# Tuning a nanobody against an HPr domain-containing protein

The starting design is a 119-residue nanobody that sits against the strands and neighboring loops of its target, an HPr domain-containing protein. Every structure and binding outcome here is computed from models of the pair, and none is measured.

Target sequence: MTPFADTDDEDGELPPVPEGASARDLPIINRRGLHARASAKFVQTVEKFGSEVTVSRGGETVGGRSIMGLLTLGAAQGTSIRVTALGPDQDSCMEAITALLANRFGEDE

Starting nanobody: EVQLVESGGGLVQAGGSLRLSCAASGFTVSSYAMGWYRQAPGKQRVVVASINIGGKISYANSVKGRFTISRDNAKNTVYLQMNSLKPEDTAVYYCARADLLLLGSLDSWGQGTQVTVSS

Predicted complex (target, then binder):
Amino acid sequence: MTPFADTDDEDGELPPVPEGASARDLPIINRRGLHARASAKFVQTVEKFGSEVTVSRGGETVGGRSIMGLLTLGAAQGTSIRVTALGPDQDSCMEAITALLANRFGEDE
Amino acid sequence: EVQLVESGGGLVQAGGSLRLSCAASGFTVSSYAMGWYRQAPGKQRVVVASINIGGKISYANSVKGRFTISRDNAKNTVYLQMNSLKPEDTAVYYCARADLLLLGSLDSWGQGTQVTVSS
């Protein structure tokens, strides 16, 4: 046990960010969270880019192109996910993902 | 066992062309996002081209219009066609599965293939 052990601030449940990749911690703000339609919109957004994307929450990491994987994360309103992107267009990909989540996946609430 | 072996490098004069190959075993190249990376002496390894599972391709600005990434599923191989080569393209070139890099599962890079472009 470390003298500073406190799981609230520990990044041990999130994967390390690979060299050269972009990563952001993004809040889920839409009421229904990362449900089937939101997950499909996420995948559609990622598919516009050549970068590989992963999404992590609570020690679980899934591919950003897997609707079932995204659903399995169970990311509800008020939680955050870490999105990581790697590829020559990773910054544009990350901006598109950031905008999608900030727009509540296109949902009214 | 997942393995990737790079080949096709060499010494070429500026303006010349080379085609790099990345032969894969232990997985099907079309089922994963693949990338070409390069490392010049004393520099960090950087991504120069990628192709995702859906076939969407992206290039670093420094190689756009000169380099082409492609896949040949019958040979389970990814290629990098490099045209109009410049001395600045001199590096060791590597291929890798992008998912393994993002998941921290790539224990080591392959040996790579040296590309040297003389002026």
């Amino acid at each position: 046990m470390t003298p500073f052990a406190d799981t609230d601030d520990e990044d041990g449940e999130l994967p390390p960010v690979p060299e050269g990749a972009s990563a952001r911690d993004l809040p889920i703000i839409n009421r229904r969270g990362l449900h089937a339609r939101a997950s499909a919109k996420f995948v559609q957004t990622v598919e516009k880019f050549g970068s590989e994307v992963t999404v992590s929450r609570g020690g679980e990491t899934v591919g950003g192109r897997s609707i079932m994987g995204l659903l399995t994360l169970g990311a509800a309103q008020g939680t955050s996910i870490r999105v990581t992107a790697l590829g020559p267009d990773q910054d544009s990909c990350m901006e598109a993902i950031t905008a999608l989540l900030a727009n509540r996946f296109g949902e009214d609430e | 066992e997942v393995q990737l072996v790079e080949s096709g490098g060499g010494l070429v004069q500026a303006g010349g062309s080379l085609r790099l190959s990345c032969a894969a075993s232990g997985f099907t190249v079309s089922s994963y996002a693949m990338g070409w990376y390069r490392q010049a002496p004393g520099k960090q390894r950087v991504v120069v081209a990628s192709i995702n599972i859906g076939g969407k391709i992206s290039y670093a600005n420094s190689v756009k219009g000169r380099f082409t990434i492609s896949r040949d599923n019958a040979k389970n191989t990814v290629y990098l066609q490099m045209n109009s080569l410049k001395p600045e393209d001199t590096a060791v070139y590597y291929c890798a599965r992008a998912d393994l890099l993002l998941l921290g599962s790539l224990d080591s890079w392959g040996q790579g293939t040296q590309v040297t472009v003389s002026s």

Residues are numbered sequentially along each chain, without an antibody numbering scheme.

All three binding loops take part. In CDR3, Leu102 lies across the target's Pro18 and strand residues Glu52, Val53, Thr54, Thr84 and Leu86. CDR2 follows the target from Lys48 to Gly50 and also reaches its Arg65, Pro88 and Asp89. Ala33 of CDR1 meets target Glu52, while the nanobody's framework rests Val47 on target Gly87 and Pro88.

Each trial makes one or more replacements in the best design so far, called the parent.

## Trial 1: D99E

Asp99 in CDR3 only grazes target Glu52, and glutamate lengthens it by a carbon. Predicted affinity for D99E is severely compromised. The model finds no reliable placement for the nanobody. A longer acidic side chain may bring two negative charges too close together.

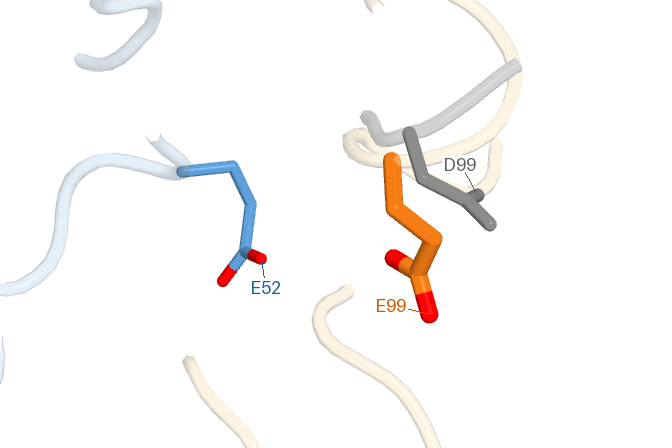
D99E beside target Glu52, with the old side chain in gray, the new one in orange and the target in blue. In every panel, a dashed line is a polar contact in that particular model; the description keeps to bonds found in a majority of the models.

## Trial 2: A33M+A98L

Ala33 in CDR1 and Ala98 in CDR3 both touch target Glu52, and both receive larger hydrophobic side chains. The variant's predicted binding far outperforms the parent's, making it the new parent.

Met33 lies against target Gly50 and Ser51, while Leu98 stays on Glu52. The framework joins in: Gln39 hydrogen-bonds to target Glu19, Arg45 leans on that same glutamate, and Val47 reaches target Leu86. In exchange, binder Asn52 lets go of target Phe49 and Gly50, and binder Lys56 stops packing against target Lys48. The larger residues probably fill spare room and reseat the nanobody, though this trial cannot divide the credit.

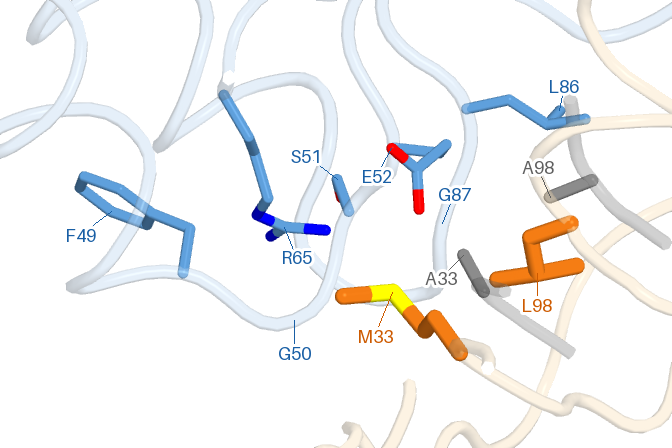
A33M+A98L with target Phe49 through Glu52, Arg65, Leu86 and Gly87.

## Trial 3: L101W+L102Y

Two CDR3 leucines become aromatic: Leu101, which touches target Leu86, and Leu102, which spans the target's strands. Following L101W+L102Y, the complex is predicted to be much less stable. Trp101 moves to target Thr54, Tyr102 holds no lasting contact, and binder Asp99 leaves target Glu52. The rings seem unable to settle where the leucines sit.

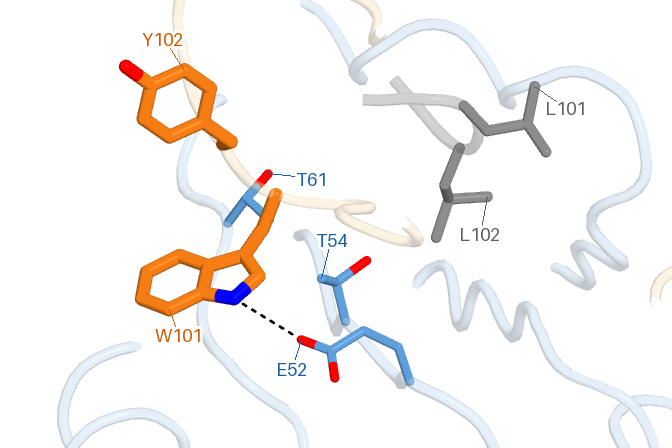
L101W+L102Y near target Glu52, Thr54 and Thr61, with the parent laid onto the new pose.

## Trial 4: S50P+K56F

In CDR2, Ser50 hydrogen-bonds to the backbone of target Gly50 and touches target Pro88, while Lys56 bonds to the backbone of target Lys48. Predicted affinity for S50P+K56F drops sharply, and no convincing binding geometry emerges. Neither new side chain can donate a hydrogen bond, and proline may also distort the nanobody's backbone, so either could be responsible.

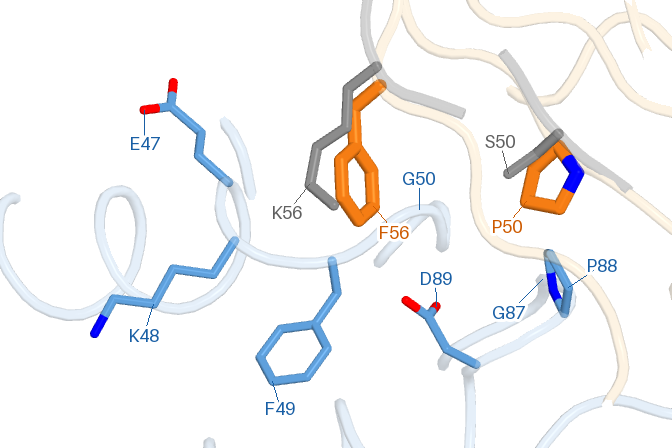
S50P+K56F laid onto the parent's pose, beside target Glu47 through Gly50 and Gly87 through Asp89.

## Trial 5: S50G

Binder Ser50 now changes alone, giving up the side chain that sits by target Gly50 and Pro88. In predicted binding, the S50G variant falls far short of the parent. Its position on the target is uncertain. Glycine adds no bulk, so the likely cost is a missing hydrogen bond or a looser backbone.

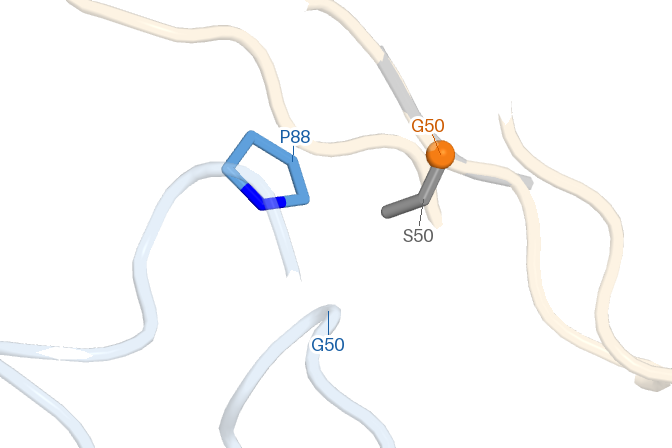
S50G laid onto the parent's pose, with target Gly50 and Pro88.

## Trial 6: L103N

Leu103 of CDR3 rests on target Thr54 in the parent, and asparagine is a polar substitute of similar size. With L103N, the modeled complex is far less stable. Asn103 finds no consistent partner, and the bond from binder Gln39 to target Glu19 disappears. The leucine's modest nonpolar contact may help steady the whole nanobody.

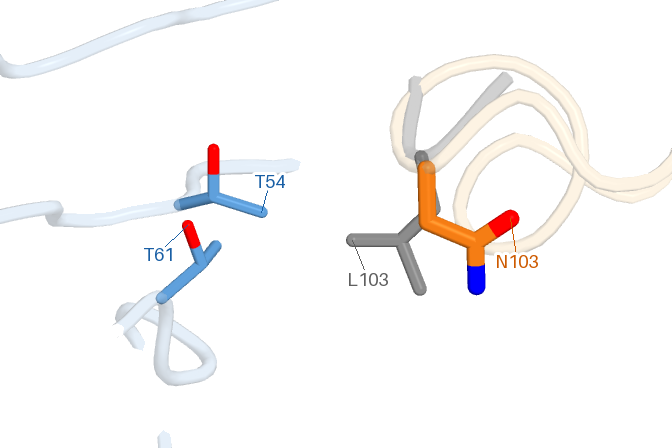
L103N with target Thr54 and Thr61.

## Trial 7: L102Y

Tyrosine again replaces binder Leu102, which covers the target patch around Thr54 and Leu86, but binder Leu101 stays put. Expected affinity for L102Y is greatly reduced, and the model cannot place the variant with confidence. This replacement is therefore damaging even without Trp101. The patch probably fits a compact, branched side chain better than a long ring with a polar tip.

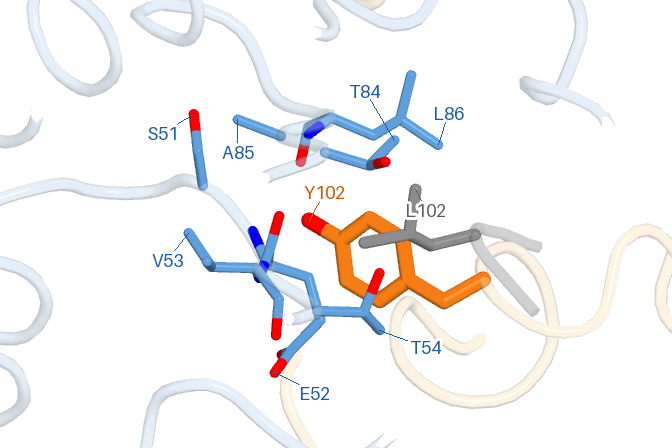
L102Y laid onto the parent's pose, against target Ser51 through Thr54 and Thr84 through Leu86.

## Trial 8: S50E

Binder Ser50, the hydrogen-bond partner of target Gly50, becomes a longer, negatively charged glutamate. The variant is predicted to bind far more weakly than the parent. No dependable pose appears. Glutamate cannot donate a hydrogen bond as serine does, and its charge is probably unwelcome near target Glu52 and Asp89.

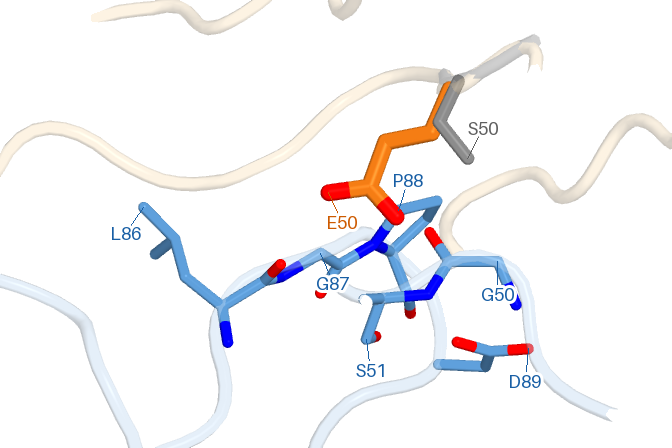
S50E laid onto the parent's pose, near target Gly50, Ser51 and Leu86 through Asp89.

## Trial 9: M33F

Met33 of CDR1 lies along target Gly50 and Ser51, and phenylalanine keeps the position hydrophobic. Following M33F, the computed complex is much less stable, with no well-defined arrangement. A flexible methionine can plausibly follow this stretch of the target in a way that a broad, rigid ring cannot.

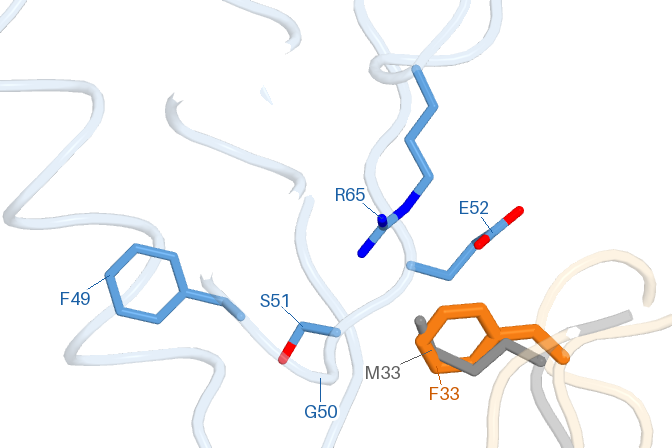
M33F with target Phe49 through Glu52 and Arg65.

## Trial 10: L101N

Binder Leu101, which meets target Leu86, becomes asparagine. Predicted affinity for L101N is heavily compromised, and the nanobody's placement becomes unreliable. Two leucines shield each other from water. An amide in the same spot would likely shed water without gaining a hydrogen bond in return.

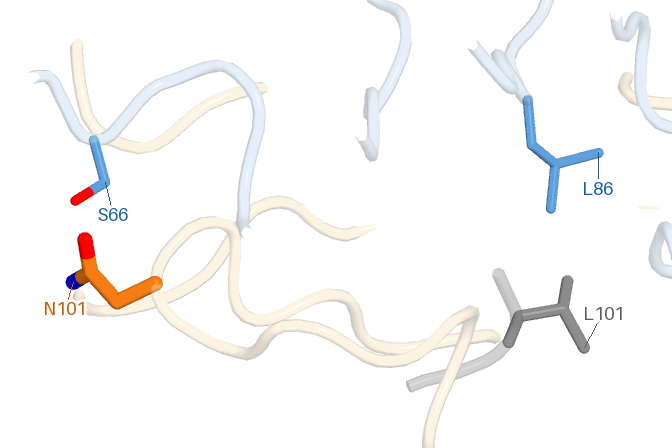
L101N laid onto the parent's pose, with target Ser66 and Leu86.

## Trial 11: L98M

Leu98 of CDR3 presses against target Glu52, and methionine offers a similar volume without the branch. The L98M variant's modeled binding trails the parent's by a wide margin. There is no trustworthy pose to explain why such a mild replacement costs so much. Leucine's shape may help brace CDR3.

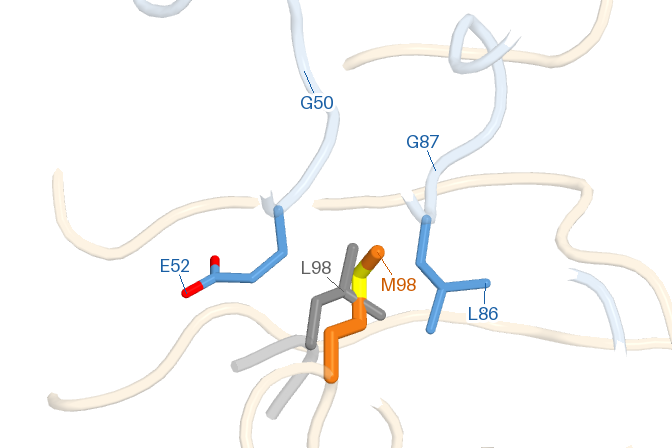
L98M with target Gly50, Glu52, Leu86 and Gly87.

## Trial 12: M33L+S50W

Binder Met33 and Ser50 both contact target Gly50, and they become leucine and tryptophan. After M33L+S50W, the complex is expected to be far less stable. The model settles on no clear geometry. Tryptophan probably overfills the serine's space and sacrifices its hydrogen bond, but the effect of Leu33 cannot be separated out.

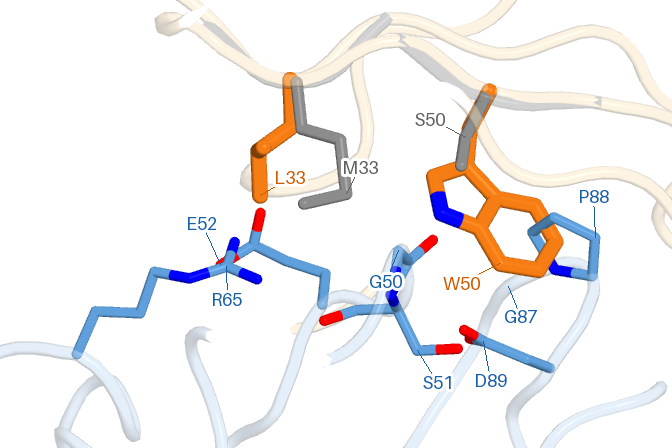
M33L+S50W laid onto the parent's pose, near target Gly50 through Glu52, Arg65 and Gly87 through Asp89.

## Trial 13: L101V

Binder Leu101, the partner of target Leu86, shortens to valine. Predicted affinity for L101V is lower, though the loss is milder than with asparagine. Val101 still reaches target Leu86, as binder Tyr37 now does, and binder Lys56 picks up target Phe49. However, binder Gln39 loses its bond to target Glu19. Hydrophobic character seems to preserve the contact, while the shorter reach may shift the nanobody.

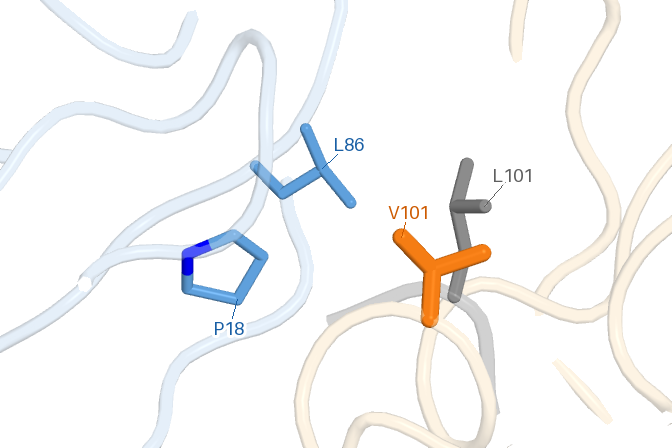
L101V with target Pro18 and Leu86.

## Trial 14: I53A

Ile53 of CDR2 touches target Arg65 in the starting design but has no persistent contact in the parent. The I53A variant outperforms the parent in predicted binding and takes its place. Ala53 has no steady partner either, so the contacts do not explain the gain. Trimming an unused, branched side chain might let the loop relax.

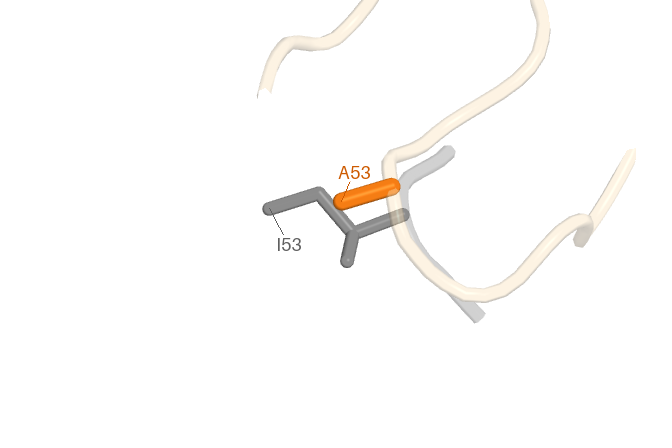
I53A, with no target residue close enough to be drawn.

## Trial 15: S58T

Ser58 of CDR2 just brushes target Gly50, Pro88 and Asp89, and threonine adds a methyl group. Following S58T, the modeled complex is more stable, and the replacement is carried forward. Thr58 packs against those same residues. The methyl probably closes a small gap while the hydroxyl keeps the position polar.

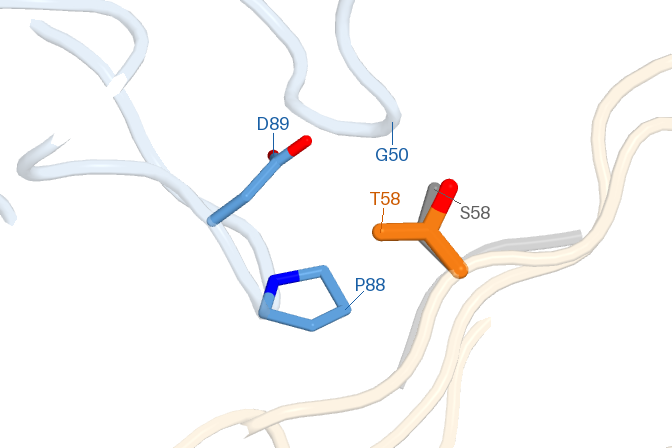
S58T with target Gly50, Pro88 and Asp89.

## Trial 16: M33A

Binder Met33, now covering target Gly50, Ser51 and Glu52, returns to alanine. Predicted affinity for M33A falls steeply, so methionine stays.

Ala33 hardly reaches target Glu52. The framework loses its contacts from Gln39 to target Glu19, Gln44 to target Gly20 and Val47 to target Leu86. New ones from binder Tyr37, Arg45 and Lys56 do not compensate. Methionine thus matters in its own right in this parent, probably by filling space and setting the nanobody's angle.

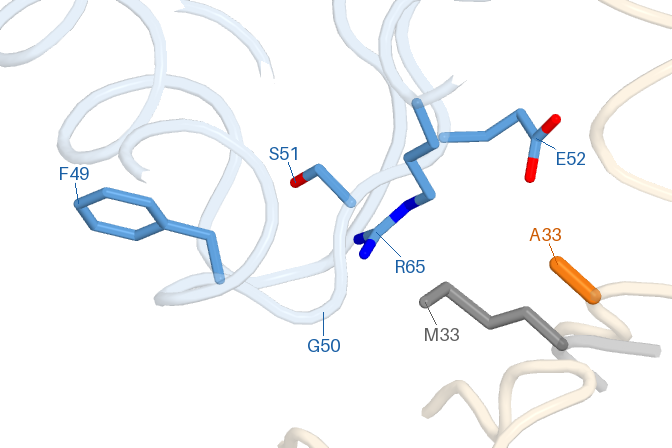
M33A with target Phe49 through Glu52 and Arg65.

## The final design

The best design carries A33M+I53A+S58T+A98L. Its interface is modeled with confidence, and it is predicted to bind far better than the starting nanobody.

Final sequence: EVQLVESGGGLVQAGGSLRLSCAASGFTVSSYMMGWYRQAPGKQRVVVASINAGGKITYANSVKGRFTISRDNAKNTVYLQMNSLKPEDTAVYYCARLDLLLLGSLDSWGQGTQVTVSS

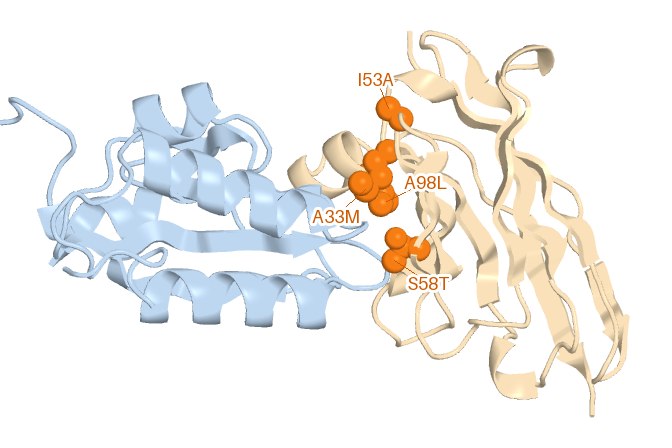
The final complex, with the target in pale blue, the binder in pale orange and the side chains that differ from the start as orange spheres.

## What this target wants

The predictions favor nonaromatic, hydrophobic side chains of closely matched shape over the target's strands. Binder Leu102 makes the broadest contact, Leu101 meets target Leu86, and Leu98 rests on target Glu52. Leucine is also preferred to asparagine at binder position 103.

Around target Gly50 and Pro88, they favor a flexible methionine at binder position 33, a small hydrogen-bonding serine at 50 and a threonine at 58. Alanine does better than isoleucine at 53. The framework extends the interface, with Val47 on target Leu86 through Pro88, and Gln39 and Arg45 holding target Glu19 by a hydrogen bond and a salt bridge.

On the binder, the models argue against aromatic rings at 33 and 102, alanine at 33, a polar or shorter residue at 101, and removing or charging the serine side chain at 50. Even the conservative D99E and L98M carry large predicted costs, so in CDR3 shape appears to matter along with chemical class.